A tryptophan set in a helix, in the company of leucines, glutamates and an arginine, distinguished the site on the target, a DUF1823 family protein from an unclassified Synechococcus. The binder was a nanobody. All structures and binding effects described here were computed, and none was measured.

Target sequence: MKDELLWQILDGGLEDHLVCELIWERLGYLQAADLVWQAGPATPPEWSKAYPIAPDFIAERAPTVMLTRSIPTAYKQLLKEELGFKGYQINQLVPRLTRRATAVSWLLAWRKTKDGPVGSINK

Starting nanobody: QVQLQESGGGLVQPGGSLRLSCTASESSYDLLSMGWYRQISGKERELVARIYIERGTADYSDSVKGRFTITRDNTKNTVYLQMNSLKRGDTAVYYCNARVISGAGLQQIWGQGTQVTVSS

Computed backbone of the complex, before any changes:
Amino acid sequence: MKDELLWQILDGGLEDHLVCELIWERLGYLQAADLVWQAGPATPPEWSKAYPIAPDFIAERAPTVMLTRSIPTAYKQLLKEELGFKGYQINQLVPRLTRRATAVSWLLAWRKTKDGPVGSINK
Amino acid sequence: QVQLQESGGGLVQPGGSLRLSCTASESSYDLLSMGWYRQISGKERELVARIYIERGTADYSDSVKGRFTITRDNTKNTVYLQMNSLKRGDTAVYYCNARVISGAGLQQIWGQGTQVTVSS
Repeated sequence: MKDELLWQILDGGLEDHLVCELIWERLGYLQAADLVWQAGPATPPEWSKAYPIAPDFIAERAPTVMLTRSIPTAYKQLLKEELGFKGYQINQLVPRLTRRATAVSWLLAWRKTKDGPVGSINK
Repeated sequence: QVQLQESGGGLVQPGGSLRLSCTASESSYDLLSMGWYRQISGKERELVARIYIERGTADYSDSVKGRFTITRDNTKNTVYLQMNSLKRGDTAVYYCNARVISGAGLQQIWGQGTQVTVSS
């Protein structure tokens, strides 16, 4: 996933549904026959139990809170470290934008985990 | 712009196997998923199988589960549909589909279609 797309999400671009699809796909949710996104076999058990139907990470606070808690502590600064994001201005502190920042932070953590330390994911 | 190159297909006996392939051209878009839809004569186009590029998870229609397998070559933007235990009801035109995303949003790209005929 390219940094340019991540910045467009941070700036309020890309439709909310598409931002969610990026996360749903990575969480292993499936959209059989172009219908509702549902938890799949690869969806972590805590997500499939809480959200058997894929949640709206932009419109709903509770799924965003769970998303934030799922980010490993080592990866909580990636907005600053990888994108140079310095935070929103006070007039931008609205739920739609702040939840998009959470979404981008999670997507960066996902990208880092795929390239991250071998020992933390070994089986 | 993304272009799809399809190959495979043809005539096969019931119980036989075929393998379809589809390659997406390199582009400035991010590729989200690739897969196949099919159109059985007189019916609407329906999903057969889809692979989500980032995670590699696959989704199948109920009619093909256990018989068809979608896989991906990570190095070439190529996906394969292995179709085993083919039935006469699988006769259709199979269309490769790719979902791509950019700052402009989501776009679906379609292949030209590949005939698969299951007949004795």

Numbering ran sequentially along each chain, not by an antibody scheme. At the start, the nanobody's CDR2 lay against target residues E25, R26, L30, Q31, W37 and W110, while CDR3 met L5, Q8, L14, L18 and E21. Each trial modified the best design so far, called the reference, and was compared with it.

In the first trial, modelled binding after S28T moved neither up nor down to any clear extent. In CDR1, the serine's backbone had hydrogen-bonded to target K2, which threonine only grazed. That bond seemed dispensable, and the starting design remained the reference.

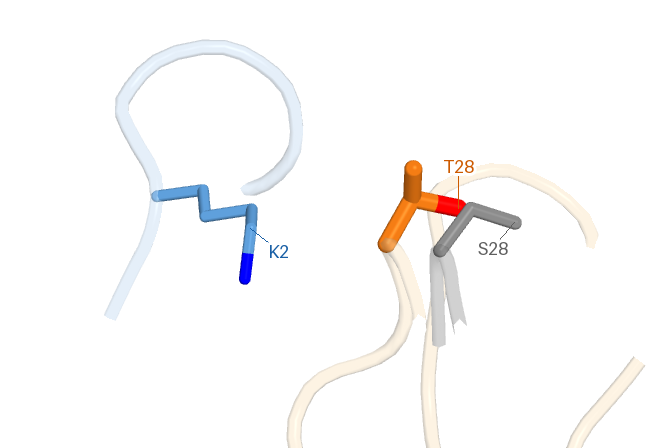
S28T beside target K2, with the old side chain gray, the new one orange and the target blue. These views use one predicted model apiece and draw its polar contacts as dashes; the description keeps to bonds found in a majority of the models.

E54A was expected to come out ahead of the reference. This CDR2 glutamate had formed salt bridges with target R26 and K114 and a hydrogen bond to W110, whereas alanine simply packed against E25 and R26. Perhaps the polar contacts had not repaid the cost of stripping water from a carboxylate near target E25. The substitution was kept.

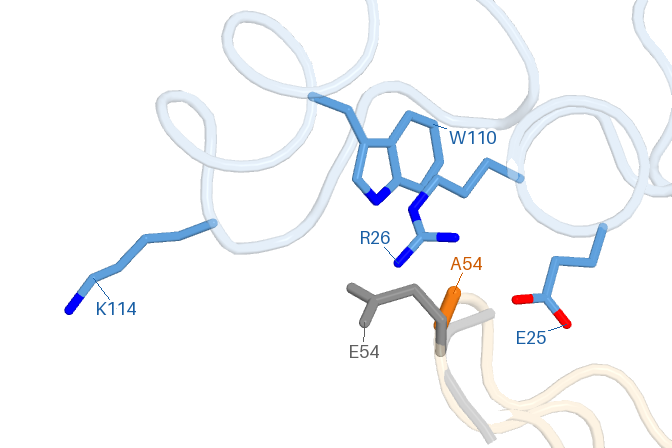
E54A among target E25, R26, W110 and K114.

The D30S variant looked like a far worse binder in the model. The CDR1 aspartate had rested on target L5, and with serine the nanobody could not be placed reliably. The smaller side chain may have covered too little of that leucine.

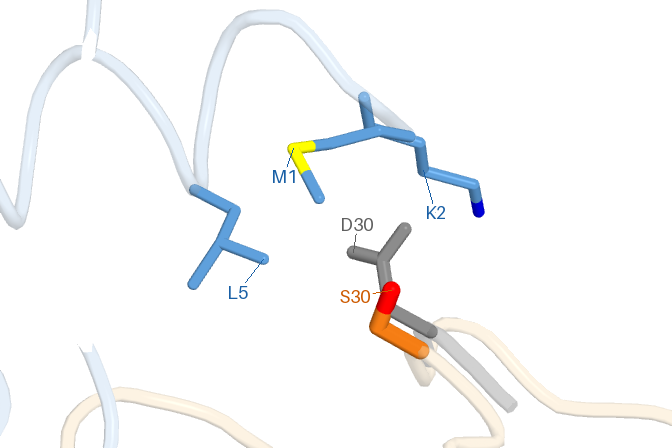
D30S with target M1, K2 and L5.

I101R greatly weakened predicted binding. The CDR3 isoleucine had nestled among target L5, L18 and L22, and the variant had no dependable pose. A patch of leucines presumably offered nothing to compensate a buried charge.

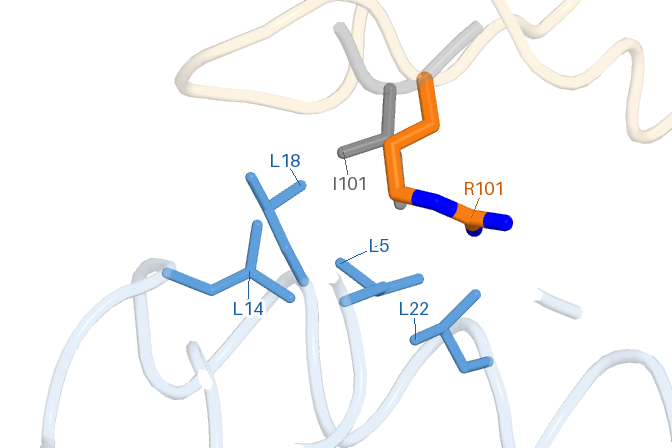
I101R with target L5, L14, L18 and L22.

Comparing Y52K+R55A with the reference gave the reference a large computed advantage. In CDR2, the tyrosine had packed against target L30 and W37 and hydrogen-bonded to the Q31 backbone, while the arginine had lain along E25 and R26, bonding to the latter's backbone. No convincing complex remained, and the loss could not be assigned to either substitution alone.

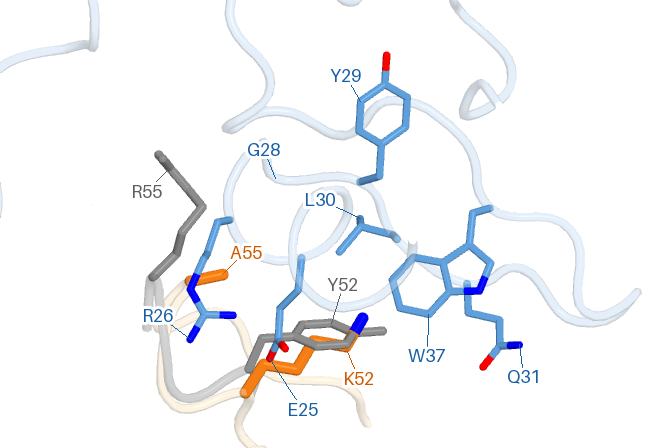
Y52K+R55A with target residues including E25, R26, L30, Q31 and W37.

Predicted binding with D30Y+R55T improved. The CDR1 tyrosine retained the aspartate's contact with target L5, reached L22 and hydrogen-bonded to R26, a plausible match of ring to leucines and hydroxyl to arginine. The CDR2 threonine only brushed the surface its predecessor had held. The pose shifted, with binder Y52 and A54 gaining interactions with target E25 and binder I101 leaving target L18. Both substitutions entered the reference, their separate contributions unknown.

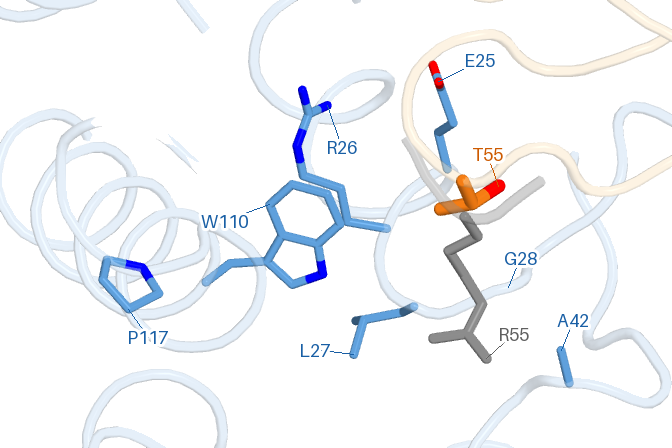
R55T with target residues including E25, R26, A42 and W110.

Per the model, binding after R99F moved sharply downward. The CDR3 arginine had formed a salt bridge with target E21, which an uncharged ring could not reproduce, and the nanobody's placement became uncertain.

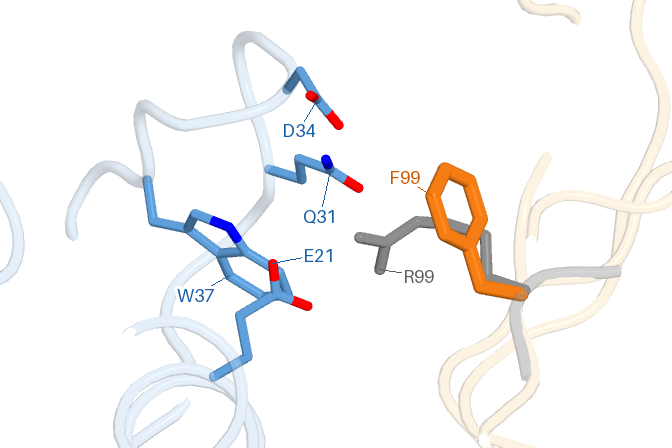
R99F laid onto the earlier design's pose, with target E21, Q31, D34 and W37.

R99A was expected to finish far behind the reference. It too removed the bridge to target E21 and left no reliable pose. Since large and small nonpolar replacements fared alike, the missing charge was a likelier cause than size.

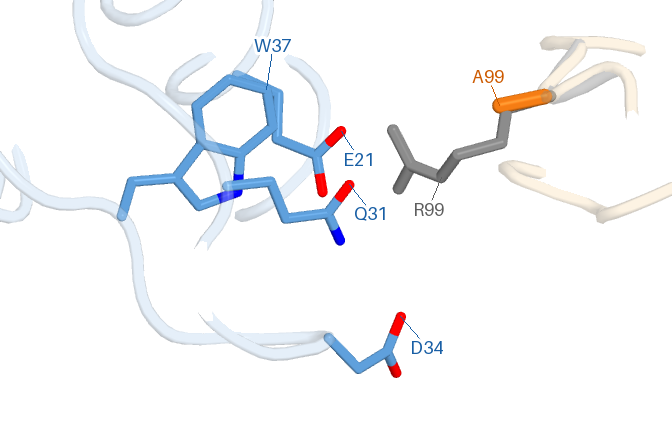
R99A laid onto the earlier design's pose, with target E21, Q31, D34 and W37.

The G103A variant appeared, by computation, a much poorer binder. The CDR3 glycine's backbone had hydrogen-bonded to target Q8. Alanine made no lasting contact, and neighbouring A104 lost its main-chain bond with target E15, suggesting that the added methyl group disturbed the loop's shape.

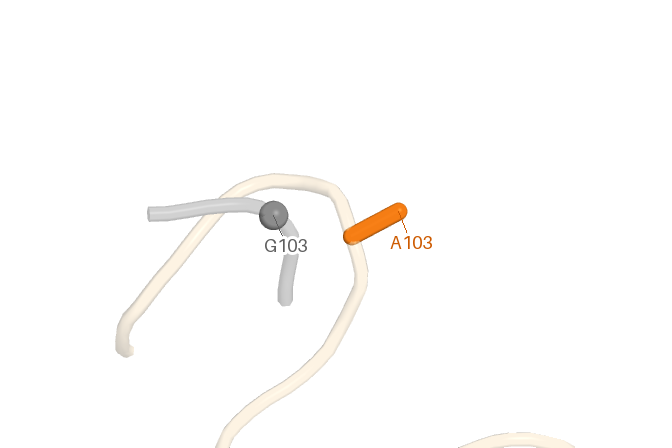
G103A, with no target residue near enough to draw.

T57V strengthened predicted binding and was carried forward. In CDR2, threonine had only grazed target L30, and valine just as lightly touched L30 and A42. A methyl in place of a hydroxyl may have suited these nonpolar neighbours, but such faint contacts did not really explain the gain.

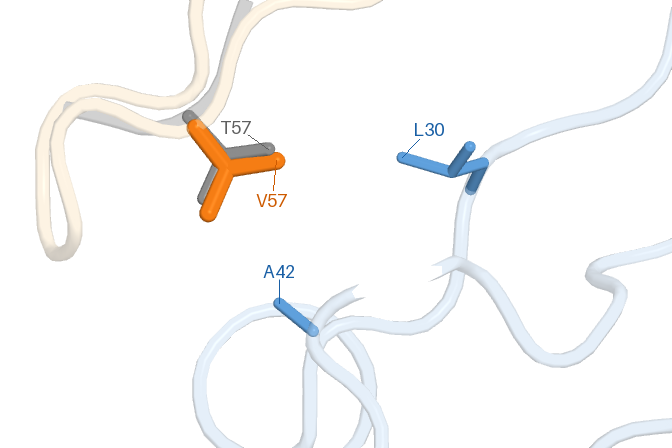
T57V beside target L30 and A42.

Between D59W and the reference, the modelled advantage went to the reference. The CDR2 aspartate had packed against target L30, and tryptophan added A32. Meanwhile, contact with target R26 passed from binder A54 to T55, so the bulky ring may have nudged the loop out of a better fit.

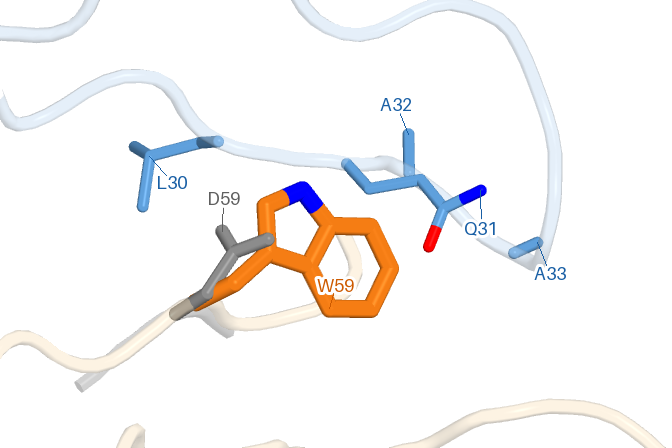
D59W with target L30, Q31, A32 and A33.

Computed binding with R50Q worsened greatly. The CDR2 arginine had hydrogen-bonded to the backbone of target Q31, a residue the shorter glutamine scarcely reached. CDR3 also lost its backbone bonds to target Q8 and E15, as though the arginine had helped to seat the whole interface.

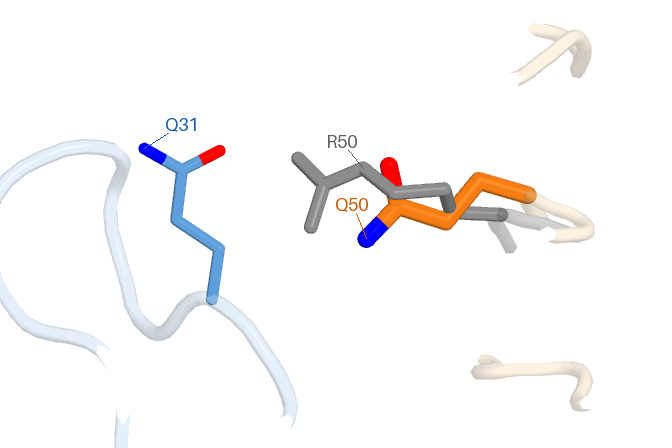
R50Q beside target Q31.

After D59H+I101F, modelled binding moved steeply downward. The CDR2 aspartate had rested on target L30 and the CDR3 isoleucine, by then, on L14. The variant had no trustworthy pose. Either ring might have crowded its site, but the trial did not separate them.

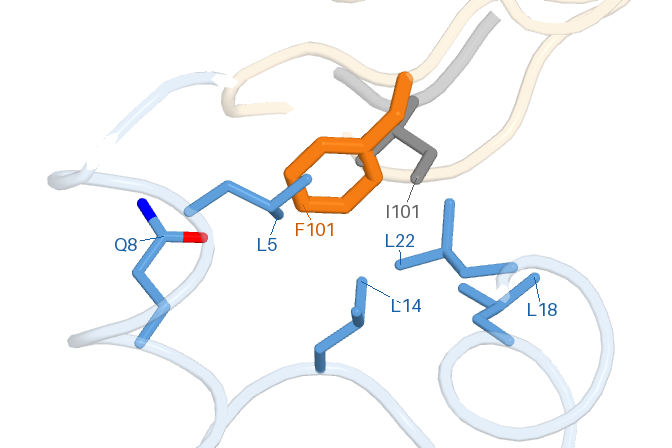
I101F with target L5, Q8, L14, L18 and L22.

L32I was predicted to come out far behind the reference. The CDR1 leucine had lightly touched target E21, L22 and E25, and isoleucine brushed only the glutamates. That small difference hardly explained the result, although the loss of the bond between binder A104 and target E15 hinted at an indirect effect on CDR3.

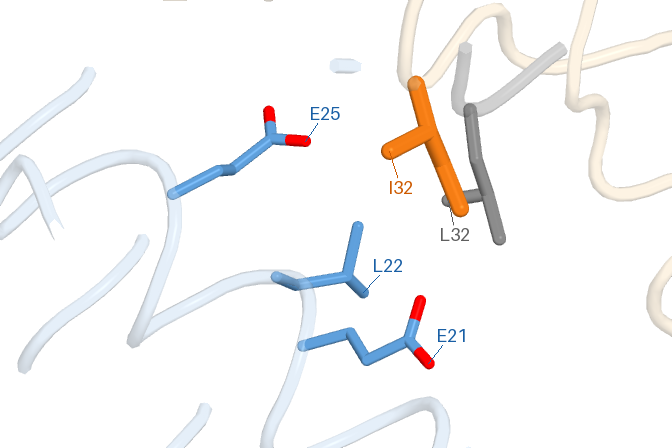
L32I with target E21, L22 and E25.

G103A, tried again on the reference that now carried V57, looked like a worse binder in the model. As before, the CDR3 backbone bonds to target Q8 and E15 disappeared. The penalty was less severe this time, but ran in the same direction.

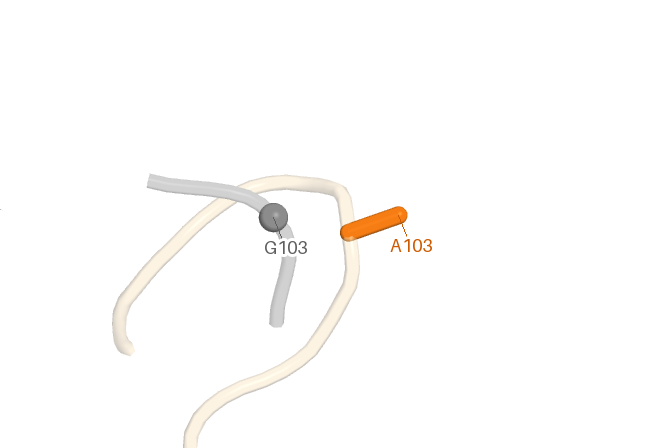
G103A, with no target residue within drawing distance.

Y30W weakened computed binding. The CDR1 tyrosine had packed against target M1, L5 and L22 and hydrogen-bonded to R26. Tryptophan kept M1 and L5 and added K2, but gave up L22 and R26. Reaching those helical residues apparently mattered more than ring size.

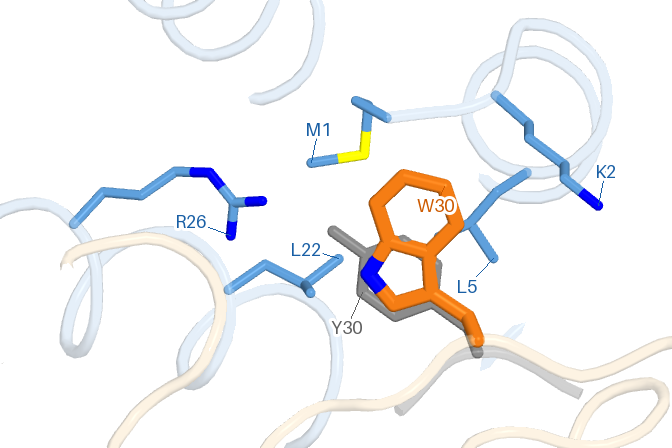
Y30W with target M1, K2, L5, L22 and R26.

Setting Y30I+Y52F against the reference left the reference with a wide predicted advantage. Both hydroxyls vanished from positions that had hydrogen-bonded to target R26 and the Q31 backbone, as did the CDR1 ring that had covered M1, L5 and L22. No reliable complex emerged, and neither substitution could be blamed alone.

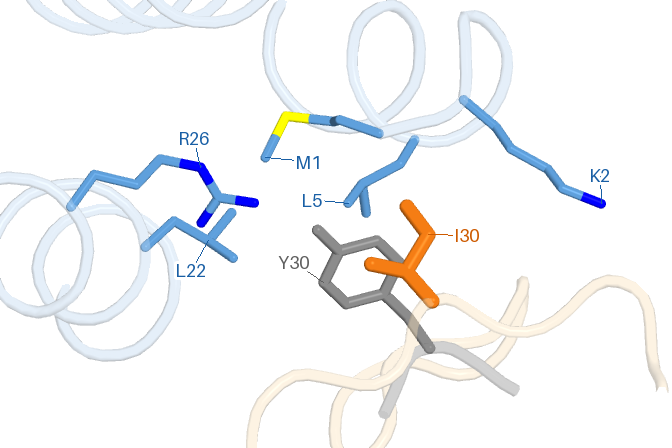
Y30I with target M1, K2, L5, L22 and R26.

Modelled binding with Y30D+G103R worsened. In a shifted pose, the CDR1 aspartate bonded to the backbone of target M1 and K2 and still touched L5, but lacked the tyrosine's hold on L22 and R26. The CDR3 arginine preserved the backbone bond to target Q8, so that bond did not strictly require glycine, yet binder A104 again lost target E15. Either change could have contributed.

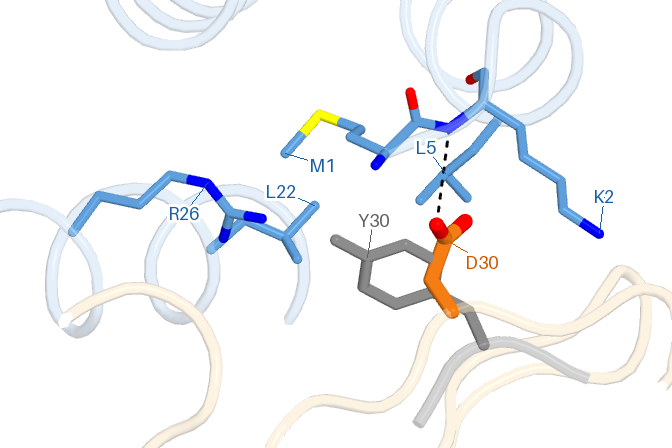
Y30D with target M1, K2, L5, L22 and R26.

The best design overall was D30Y+E54A+R55T+T57V, which had a confidently modelled interface and was predicted to bind far better than the start.

Final nanobody: QVQLQESGGGLVQPGGSLRLSCTASESSYYLLSMGWYRQISGKERELVARIYIATGVADYSDSVKGRFTITRDNTKNTVYLQMNSLKRGDTAVYYCNARVISGAGLQQIWGQGTQVTVSS

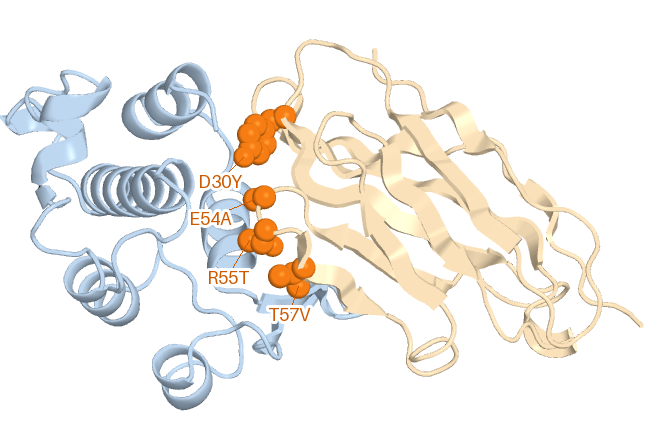
The final complex, with the target pale blue, the nanobody pale orange and the side chains that differed from the start as orange spheres.

The predictions favored a binder that paired leucine contacts with a few well-placed polar anchors. In CDR1, that meant tyrosine at position 30, spanning target M1, L5, L22 and R26. In CDR2, it meant the long R50 and aromatic Y52 bonding to the target's Q31 backbone, with the ring against E25, L30 and W37. Small, uncharged side chains suited binder positions 54, 55 and 57, although T55 was never assessed alone. In CDR3, the preference was for positively charged R99 opposite target E21, aliphatic I101 and L106 on target L14 and L18, and glycine at 103 in a loop whose backbone met target Q8 and E15.

The predictions disfavored charge at binder position 101, nonpolar replacements for R99, shortening R50 to glutamine, tryptophan at 30 or 59, serine at 30, and even the modest G103A and L32I. Salt bridges had to be judged individually: predicted binding collapsed without the one to target E21, yet improved when binder position 54 gave up those to target R26 and K114.